The target is a bacterial protein of the 4-oxalocrotonate tautomerase family. The binder is an antibody Fv, and its site on the target combines a loop, the heavily charged helix that follows it, and a helical patch near the C-terminus.

Target sequence: MPLIQIKGISGVLNSEKKKELIEKVTDAVVSVEGEGLRPVTWVLLEEIPFGNWAVGGKPVTKDCVNKMIADPAAACSS

Starting design: VH: QVQLQQSGAELMKPGASVKISCKSTGYTFTDYYMEWIKQRPGHGLEWIGEIKIKRGRTNYNEKFKGKATFTADTSSNTAYMQLSSLTFEDSAVYYCARMVRLPTLDGMDYWGQGTSVTVSS VL: DIVMTQSPSSLSASLGGRVTITCKASQDIFIHLGWYQHRPGKGPRLLIHYTSRLAPGIPSRFSGGGSGRDYSFNISNLEPEDIATYYCLQNYDGGTFGGGTKLEIK

Here is the predicted structure of the unmutated complex.
């Protein structure tokens, strides 16, 4: 019974993209383990608020994430 | 060429039902969402909802739950919206639009020409 | 439900001029905002997605910006074909159009 946990930053994905992520992750798992495991494949998507997601003790900011959403090649500095 | 061709204008009586078609050409129909939009005379655009074609999953604006029903026929590359229990407030132009949900483009990039529905006694 | 408040509801400007339209969301929509043009006798078309990113084939005289709840849209060097109604659309959760801005050119 596979369990996949996904942690992301709140606001990065809109509601439909969260559904897409869950579906595609489930598809990837059962494509390797067998379609018969689909009903027992668990995907838990947990969103972490800004301020609670940090790298090297420095929180990732809304401005940084918003720049990356608008232009995936954009450099991110806070 | 991406094209969305909608069915023709409809003149309907209150209480009836109508089904609007949106035929897609020039792209892989099942790879996208279809959106439905309402515009009453003198009003702006209003989002009715969407269908993910590949899975048949629908998402309705709460205002239109029970009013609108989306279906799709992948053999004819045609999406449908049925409006039930028509009232005068359902008189509007209705659009279908292809929704792209990619990292590089997230929006309704191609629109149908619109279908006029007129409800009168 | 996310409400979009668009202003102004109408405006008039001169050819070659510049106009600004704003949309305010009832909650943070994290730049999940598009701008659409609806010209008389034509179907709507996408101008901008992700707040500031031009759709394919859209000229750079159209621009957008903002974040959080507050978003703006600009047209510079106004041309006669810019006579239209403009709408913002949030697509963070479902979809909500703003009330629209009818642009006239004198």

Residues prefixed H: or L: belong to the binder's heavy or light chain, and those without a prefix belong to the target. Numbering runs sequentially along each chain and follows no antibody scheme. All structures here are models, and every effect on binding is an estimate that no experiment has tested.

At the start, the heavy chain faces the charged helix, with H:K52, H:R55 and H:R57 forming salt bridges to the acidic row of E16, E20, E23 and D27. The light chain covers the loop from G11 to N14 and reaches F50, K62, N66, I69 and A70. Each mutant is compared with the parent, meaning the best design so far.

The first mutant, L:S52T, leaves predicted binding about the same. The serine in CDR-L2 only grazes A70, and so does the threonine. The added methyl group apparently has little to rest against, and the starting design remains the parent.

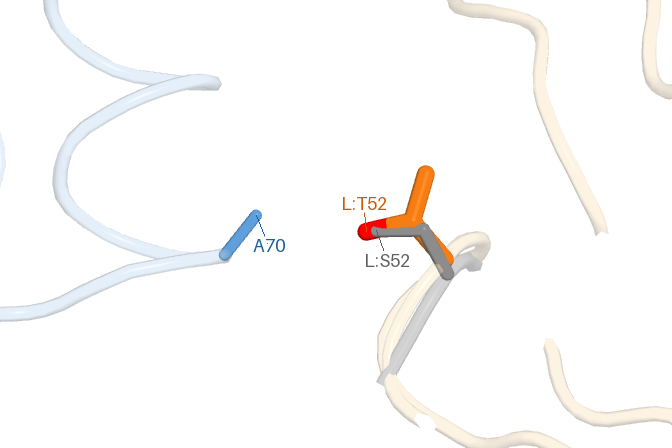
L:S52T beside A70, with the old side chain in gray, the new one in orange and the target in blue. In every panel, a dashed line is a polar contact in that particular model; the text goes by what most predictions agree on, which may be fewer bonds.

With H:R101K, predicted binding is weaker. The CDR-H3 arginine lies against E16, whereas the lysine mutant cannot be placed reliably on the target. Since both residues are positive, charge alone seems insufficient here, and arginine's broad, flat end may offer a surface that lysine lacks. The parent keeps its arginine.

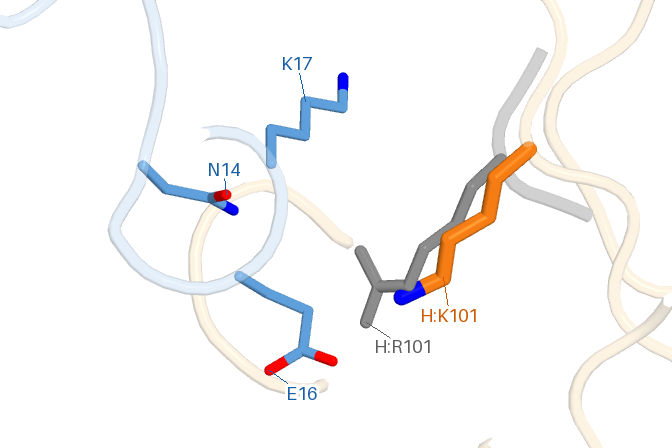
H:R101K with N14, E16 and K17.

Combining H:Y33E, L:F30I and L:Y92F gives a mutant that ranks far lower. In the parent, H:Y33 hydrogen-bonds to and rests on E16 and E20, L:F30 covers G11 and F50, and L:Y92 lies over G11 and N14. The mutant has no dependable bound arrangement from which to read new contacts. A glutamate facing acidic residues could well be repelled, but the blame cannot be divided among the swaps, and all are dropped.

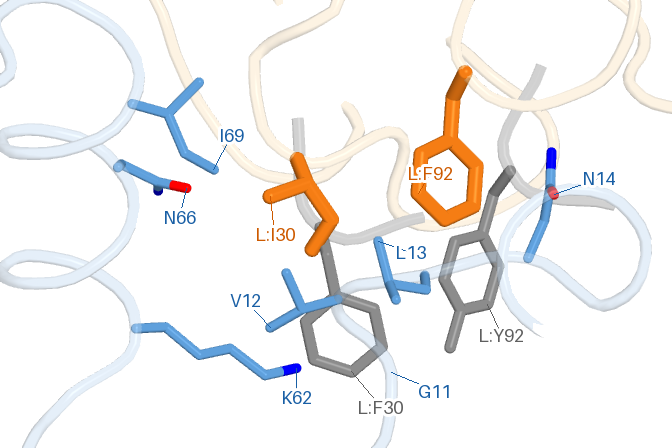
L:Y92F and L:F30I with the G11 to N14 loop, K62, N66 and I69.

H:L102Y makes no real difference to the ranking. Leucine and tyrosine alike sit at the fringe of the interface near K17, so the larger ring seems to find no new surface to cover. The leucine stays.

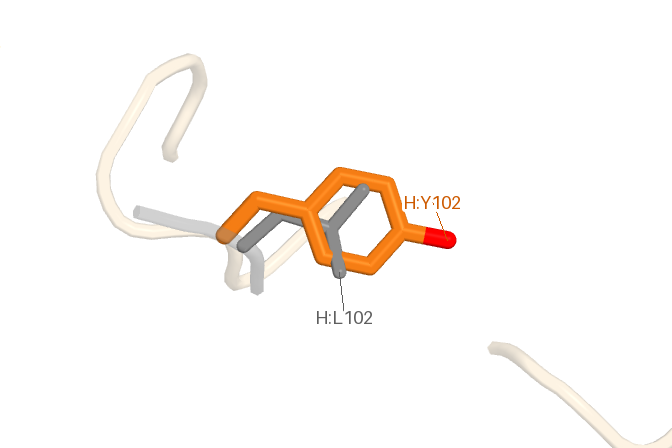
H:L102Y, with no target residue close enough to be drawn.

The swap L:R53V is expected to help. The CDR-L2 arginine only skims A70 and P72, while valine settles against A70; elsewhere, L:D93 gains packing with S15. A compact hydrophobic side chain plausibly suits this small nonpolar patch better than a long, flexible, charged one. This mutant becomes the parent.

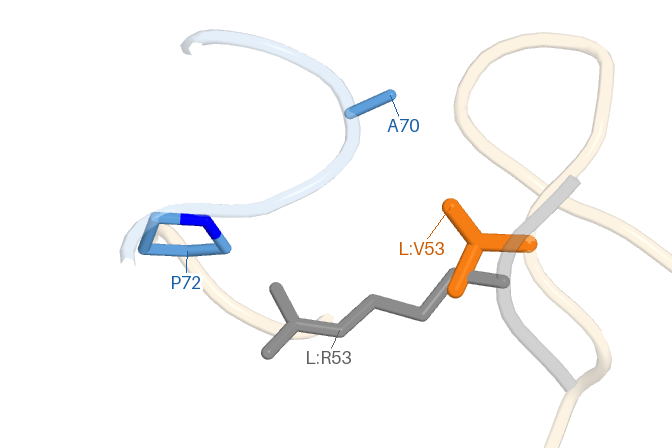
L:R53V with A70 and P72.

Together, H:E50Y, L:D28T and L:F30L are expected to hurt. H:Y50 replaces a like-charge encounter with E16 by a hydrogen bond, which looks favorable, but H:Y33 loses its hold on E16 and H:R55 its packing on E23. Threonine at L:28 gives up the salt bridge to K62, and leucine at L:30 touches G11 and K62 but no longer F50. These losses may outweigh the local gain, though no swap is tested alone. The parent is unchanged.

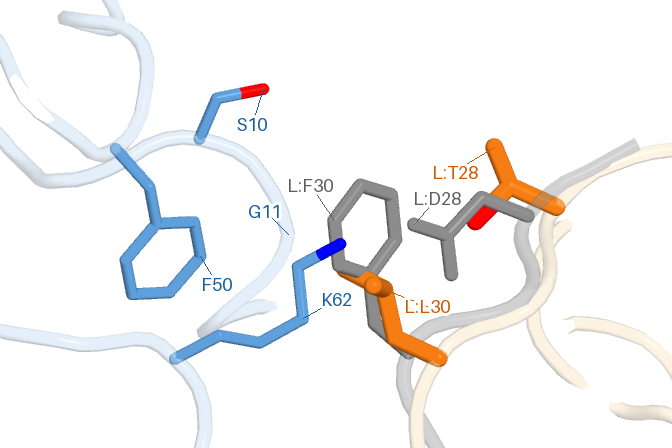
L:F30L and L:D28T with S10, G11, F50 and K62.

Predicted binding is stronger with H:R101Y. Arginine rests on E16 alone, but tyrosine spans E16 and K17, while L:D93 loses its recently gained packing with S15. A broad ring can lie along the carbon stems of charged side chains without being charged itself. Taken with the lysine result, this suggests that shape matters more than positive charge at H:101. The tyrosine joins L:V53 in the new parent.

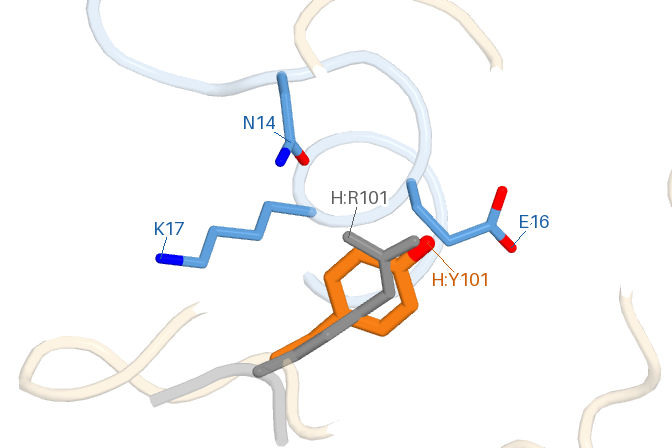
H:R101Y with N14, E16 and K17.

L:D93E ranks about level with the parent. The CDR-L3 aspartate hydrogen-bonds to S15, whereas the longer glutamate only brushes it. Losing the bond has little apparent cost, perhaps because water can replace it, and the swap is not kept.

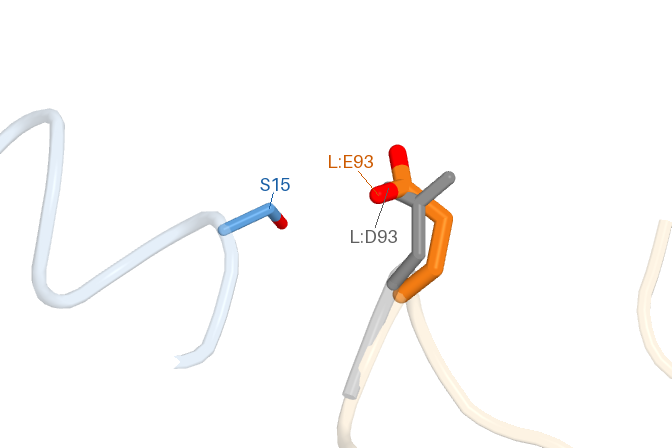
L:D93E next to S15.

On its own, L:Y92F leaves predicted binding essentially unchanged. Phenylalanine still covers G11 and N14, and the hydrogen bond to S15 survives because it runs from backbone to backbone. The hydroxyl therefore looks dispensable, which makes this swap an unlikely cause of the large drop when it accompanied H:Y33E and L:F30I. The parent retains tyrosine.

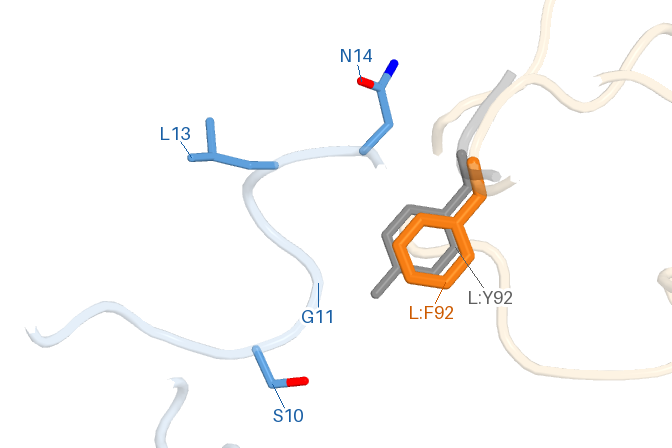
L:Y92F with S10, G11, L13 and N14.

The mutant carrying H:Y33R, H:N59K and L:I31Q has far weaker predicted binding. It removes the ring that engages E16 and E20, puts a lysine where asparagine lightly touched E16 and K19, and replaces the isoleucine resting on N66 and I69 with a polar residue. The model finds no convincing way to seat it, so the cause remains open. Adding positive charge near the acidic helix is evidently no guarantee of a gain, and the mutant is set aside.

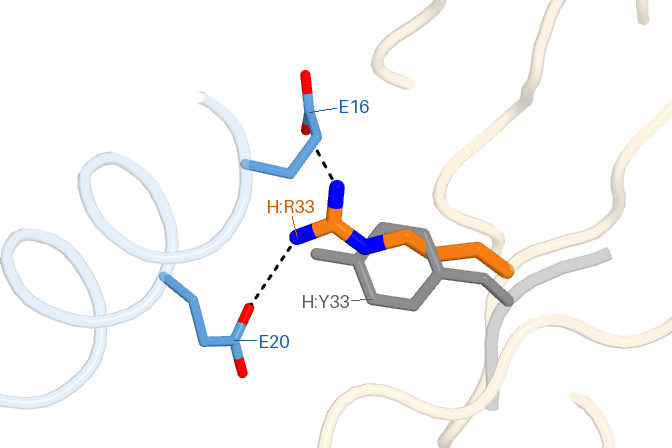
H:Y33R with E16 and E20.

H:E50K, H:Y101H and L:N91Y together rank lower. Lysine removes the like charge beside E16 but hardly reaches that residue. Histidine at H:101 keeps the packing on E16 and loses K17, as might be expected of a smaller ring, while L:Y91 preserves the backbone hydrogen bond to N14. Hydrogen bonds also disappear between the H:L102 backbone and K17, H:D106 and N14, and L:H32 and the G11 backbone. The center of the interface seems to loosen, with no single swap identifiable as the cause, and none is carried forward.

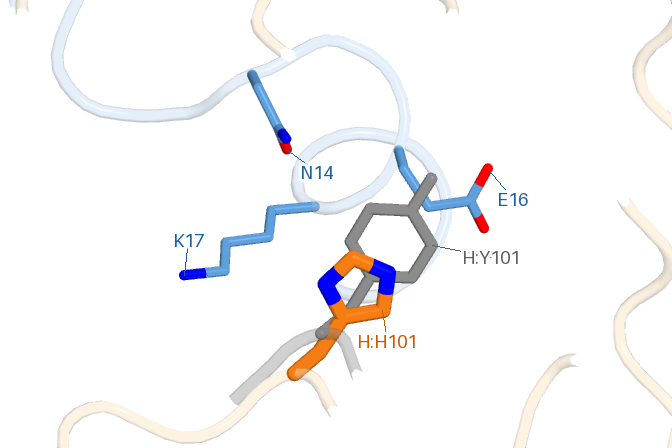
H:Y101H with N14, E16 and K17.

L:D93N is expected neither to help nor to hurt. Asparagine makes the same hydrogen bond to S15 as aspartate. Alongside the glutamate result, this suggests that neither the charge nor the exact length matters much here. The aspartate remains.

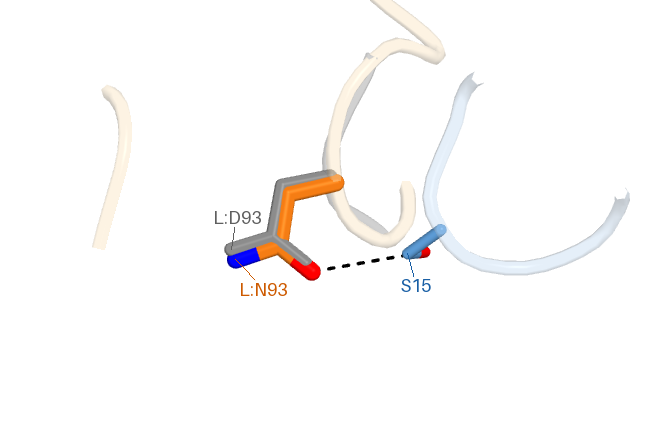
L:D93N next to S15.

With L:F30Y, the ranking hardly moves. Tyrosine covers G11 and F50 just as phenylalanine does, and its hydroxyl finds no hydrogen-bond partner on the target. The parent stays as it is.

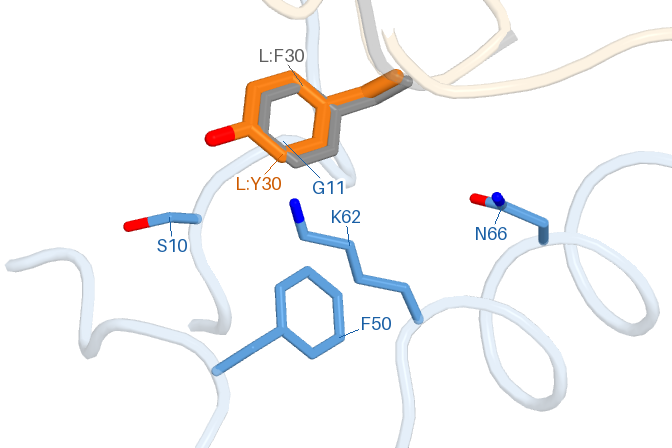
L:F30Y with S10, G11, F50, K62 and N66.

The combination of H:Y33H, L:H32Y and L:T51I ranks higher. The most visible change is at L:32 in CDR-L1. Histidine bonds to the backbone of G11 and V12 and rests on N14, whereas tyrosine bonds to the backbone of V12 and N14 and lies along V12, L13, N14 and K17. Nearby, L:F30 gains contact with S10 and K62. H:H33 still rests on E16 and E20 but hydrogen-bonds only to E16, and L:51 makes no lasting target contact before or after. The hydrogen bonds from H:L102 to K17 and from H:D106 to N14 are lost. Fuller coverage of the loop is a plausible source of the gain, but no swap is isolated. All three pass into the new parent.

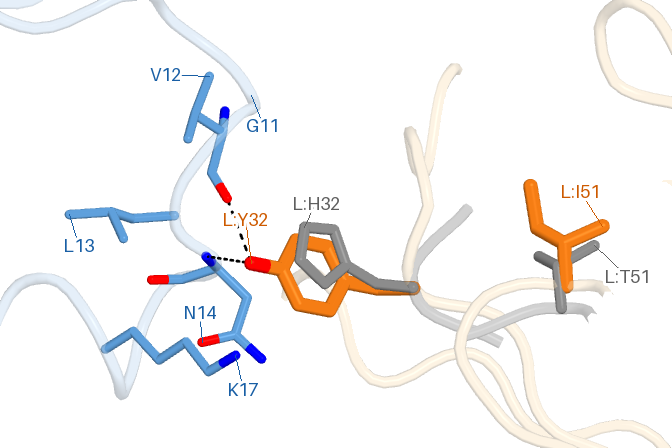
L:H32Y and L:T51I with G11, V12, L13, N14 and K17.

Made on this parent, L:F30Y gives stronger predicted binding. Either ring touches S10, G11, F50 and K62, so the local contacts do not explain the gain. Farther away, H:R55 regains packing on E23 and the H:L102 backbone bonds to K17 again, while L:D93 loses its bond to S15. The same swap was neutral earlier, so its effect seems to depend on its surroundings, possibly including the neighboring L:Y32. This mutant takes over as parent.

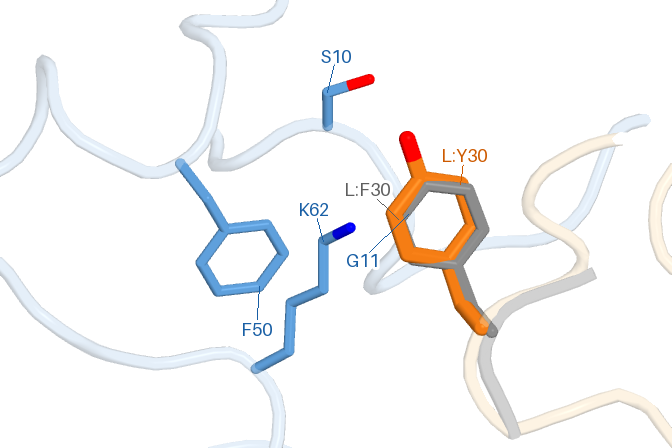
L:F30Y with S10, G11, F50 and K62.

For H:R55K, predicted binding is about the same. Arginine rests on E23 and forms salt bridges with E23 and D27, but it also sits near the like-charged R38. Lysine makes only glancing contact with E23 and D27. Lost attraction and relieved repulsion may roughly cancel, and the arginine is retained.

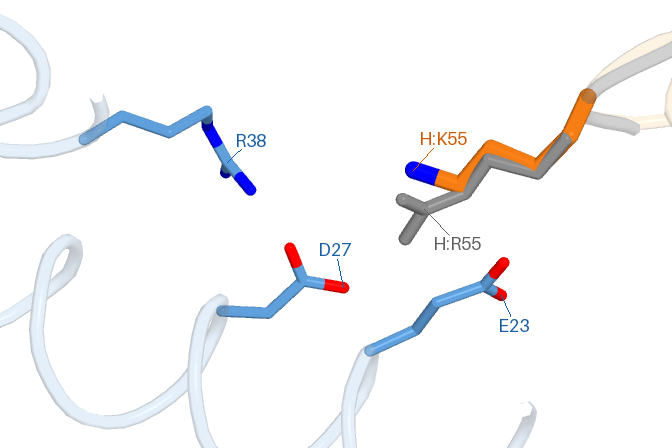
H:R55K with E23, D27 and R38.

The best design overall carries H:Y33H, H:R101Y, L:F30Y, L:H32Y, L:T51I and L:R53V. It ranks far higher than the start, and its interface is modeled with confidence.

Final design: VH: QVQLQQSGAELMKPGASVKISCKSTGYTFTDYHMEWIKQRPGHGLEWIGEIKIKRGRTNYNEKFKGKATFTADTSSNTAYMQLSSLTFEDSAVYYCARMVYLPTLDGMDYWGQGTSVTVSS VL: DIVMTQSPSSLSASLGGRVTITCKASQDIYIYLGWYQHRPGKGPRLLIHYISVLAPGIPSRFSGGGSGRDYSFNISNLEPEDIATYYCLQNYDGGTFGGGTKLEIK

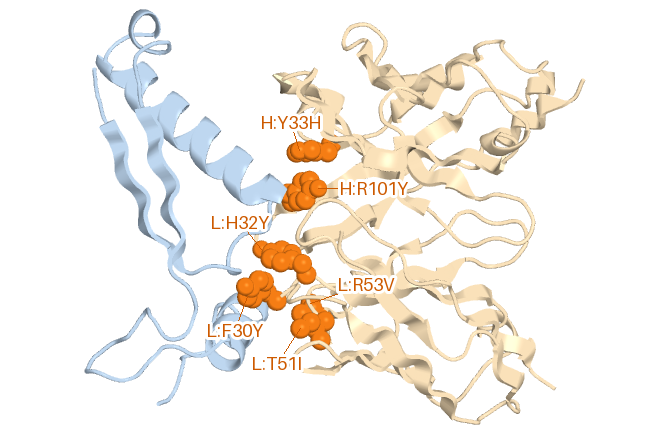
The final complex, with the target in pale blue, the binder in pale orange and the side chains that differ from the start as orange spheres.

For this target, the predictions favor broad aromatic side chains over the S10 to N14 loop and the start of the helix. These are tyrosine at H:101 across E16 and K17, tyrosine at L:30 against G11 and F50, and either tyrosine or phenylalanine at L:92. Tyrosine at L:32 along the loop and a hydrogen-bonding ring at H:33 facing E16 also belong to the favored design, though neither is tested alone. Near the target's C-terminus, compact hydrophobic residues fit, with valine at L:53 on A70 and isoleucine retained at L:31 on I69.

Around this core, the best model keeps H:K52, H:R55 and H:R57 against the acidic helix, H:D106 and L:Y50 at K17, and L:D28 at K62. The modest swaps tried at L:52, L:93, H:55 and H:102 offer no predicted gain. The predictions argue against lysine at H:101 and, less directly because the swaps come in groups, against a charged residue at H:33, a nonaromatic one at L:30, a polar one at L:31, or giving up the salt bridge to K62. Replacing H:E50 also appears only in lower-ranking combinations, so even an apparent charge clash is best judged by what happens to the contacts around it.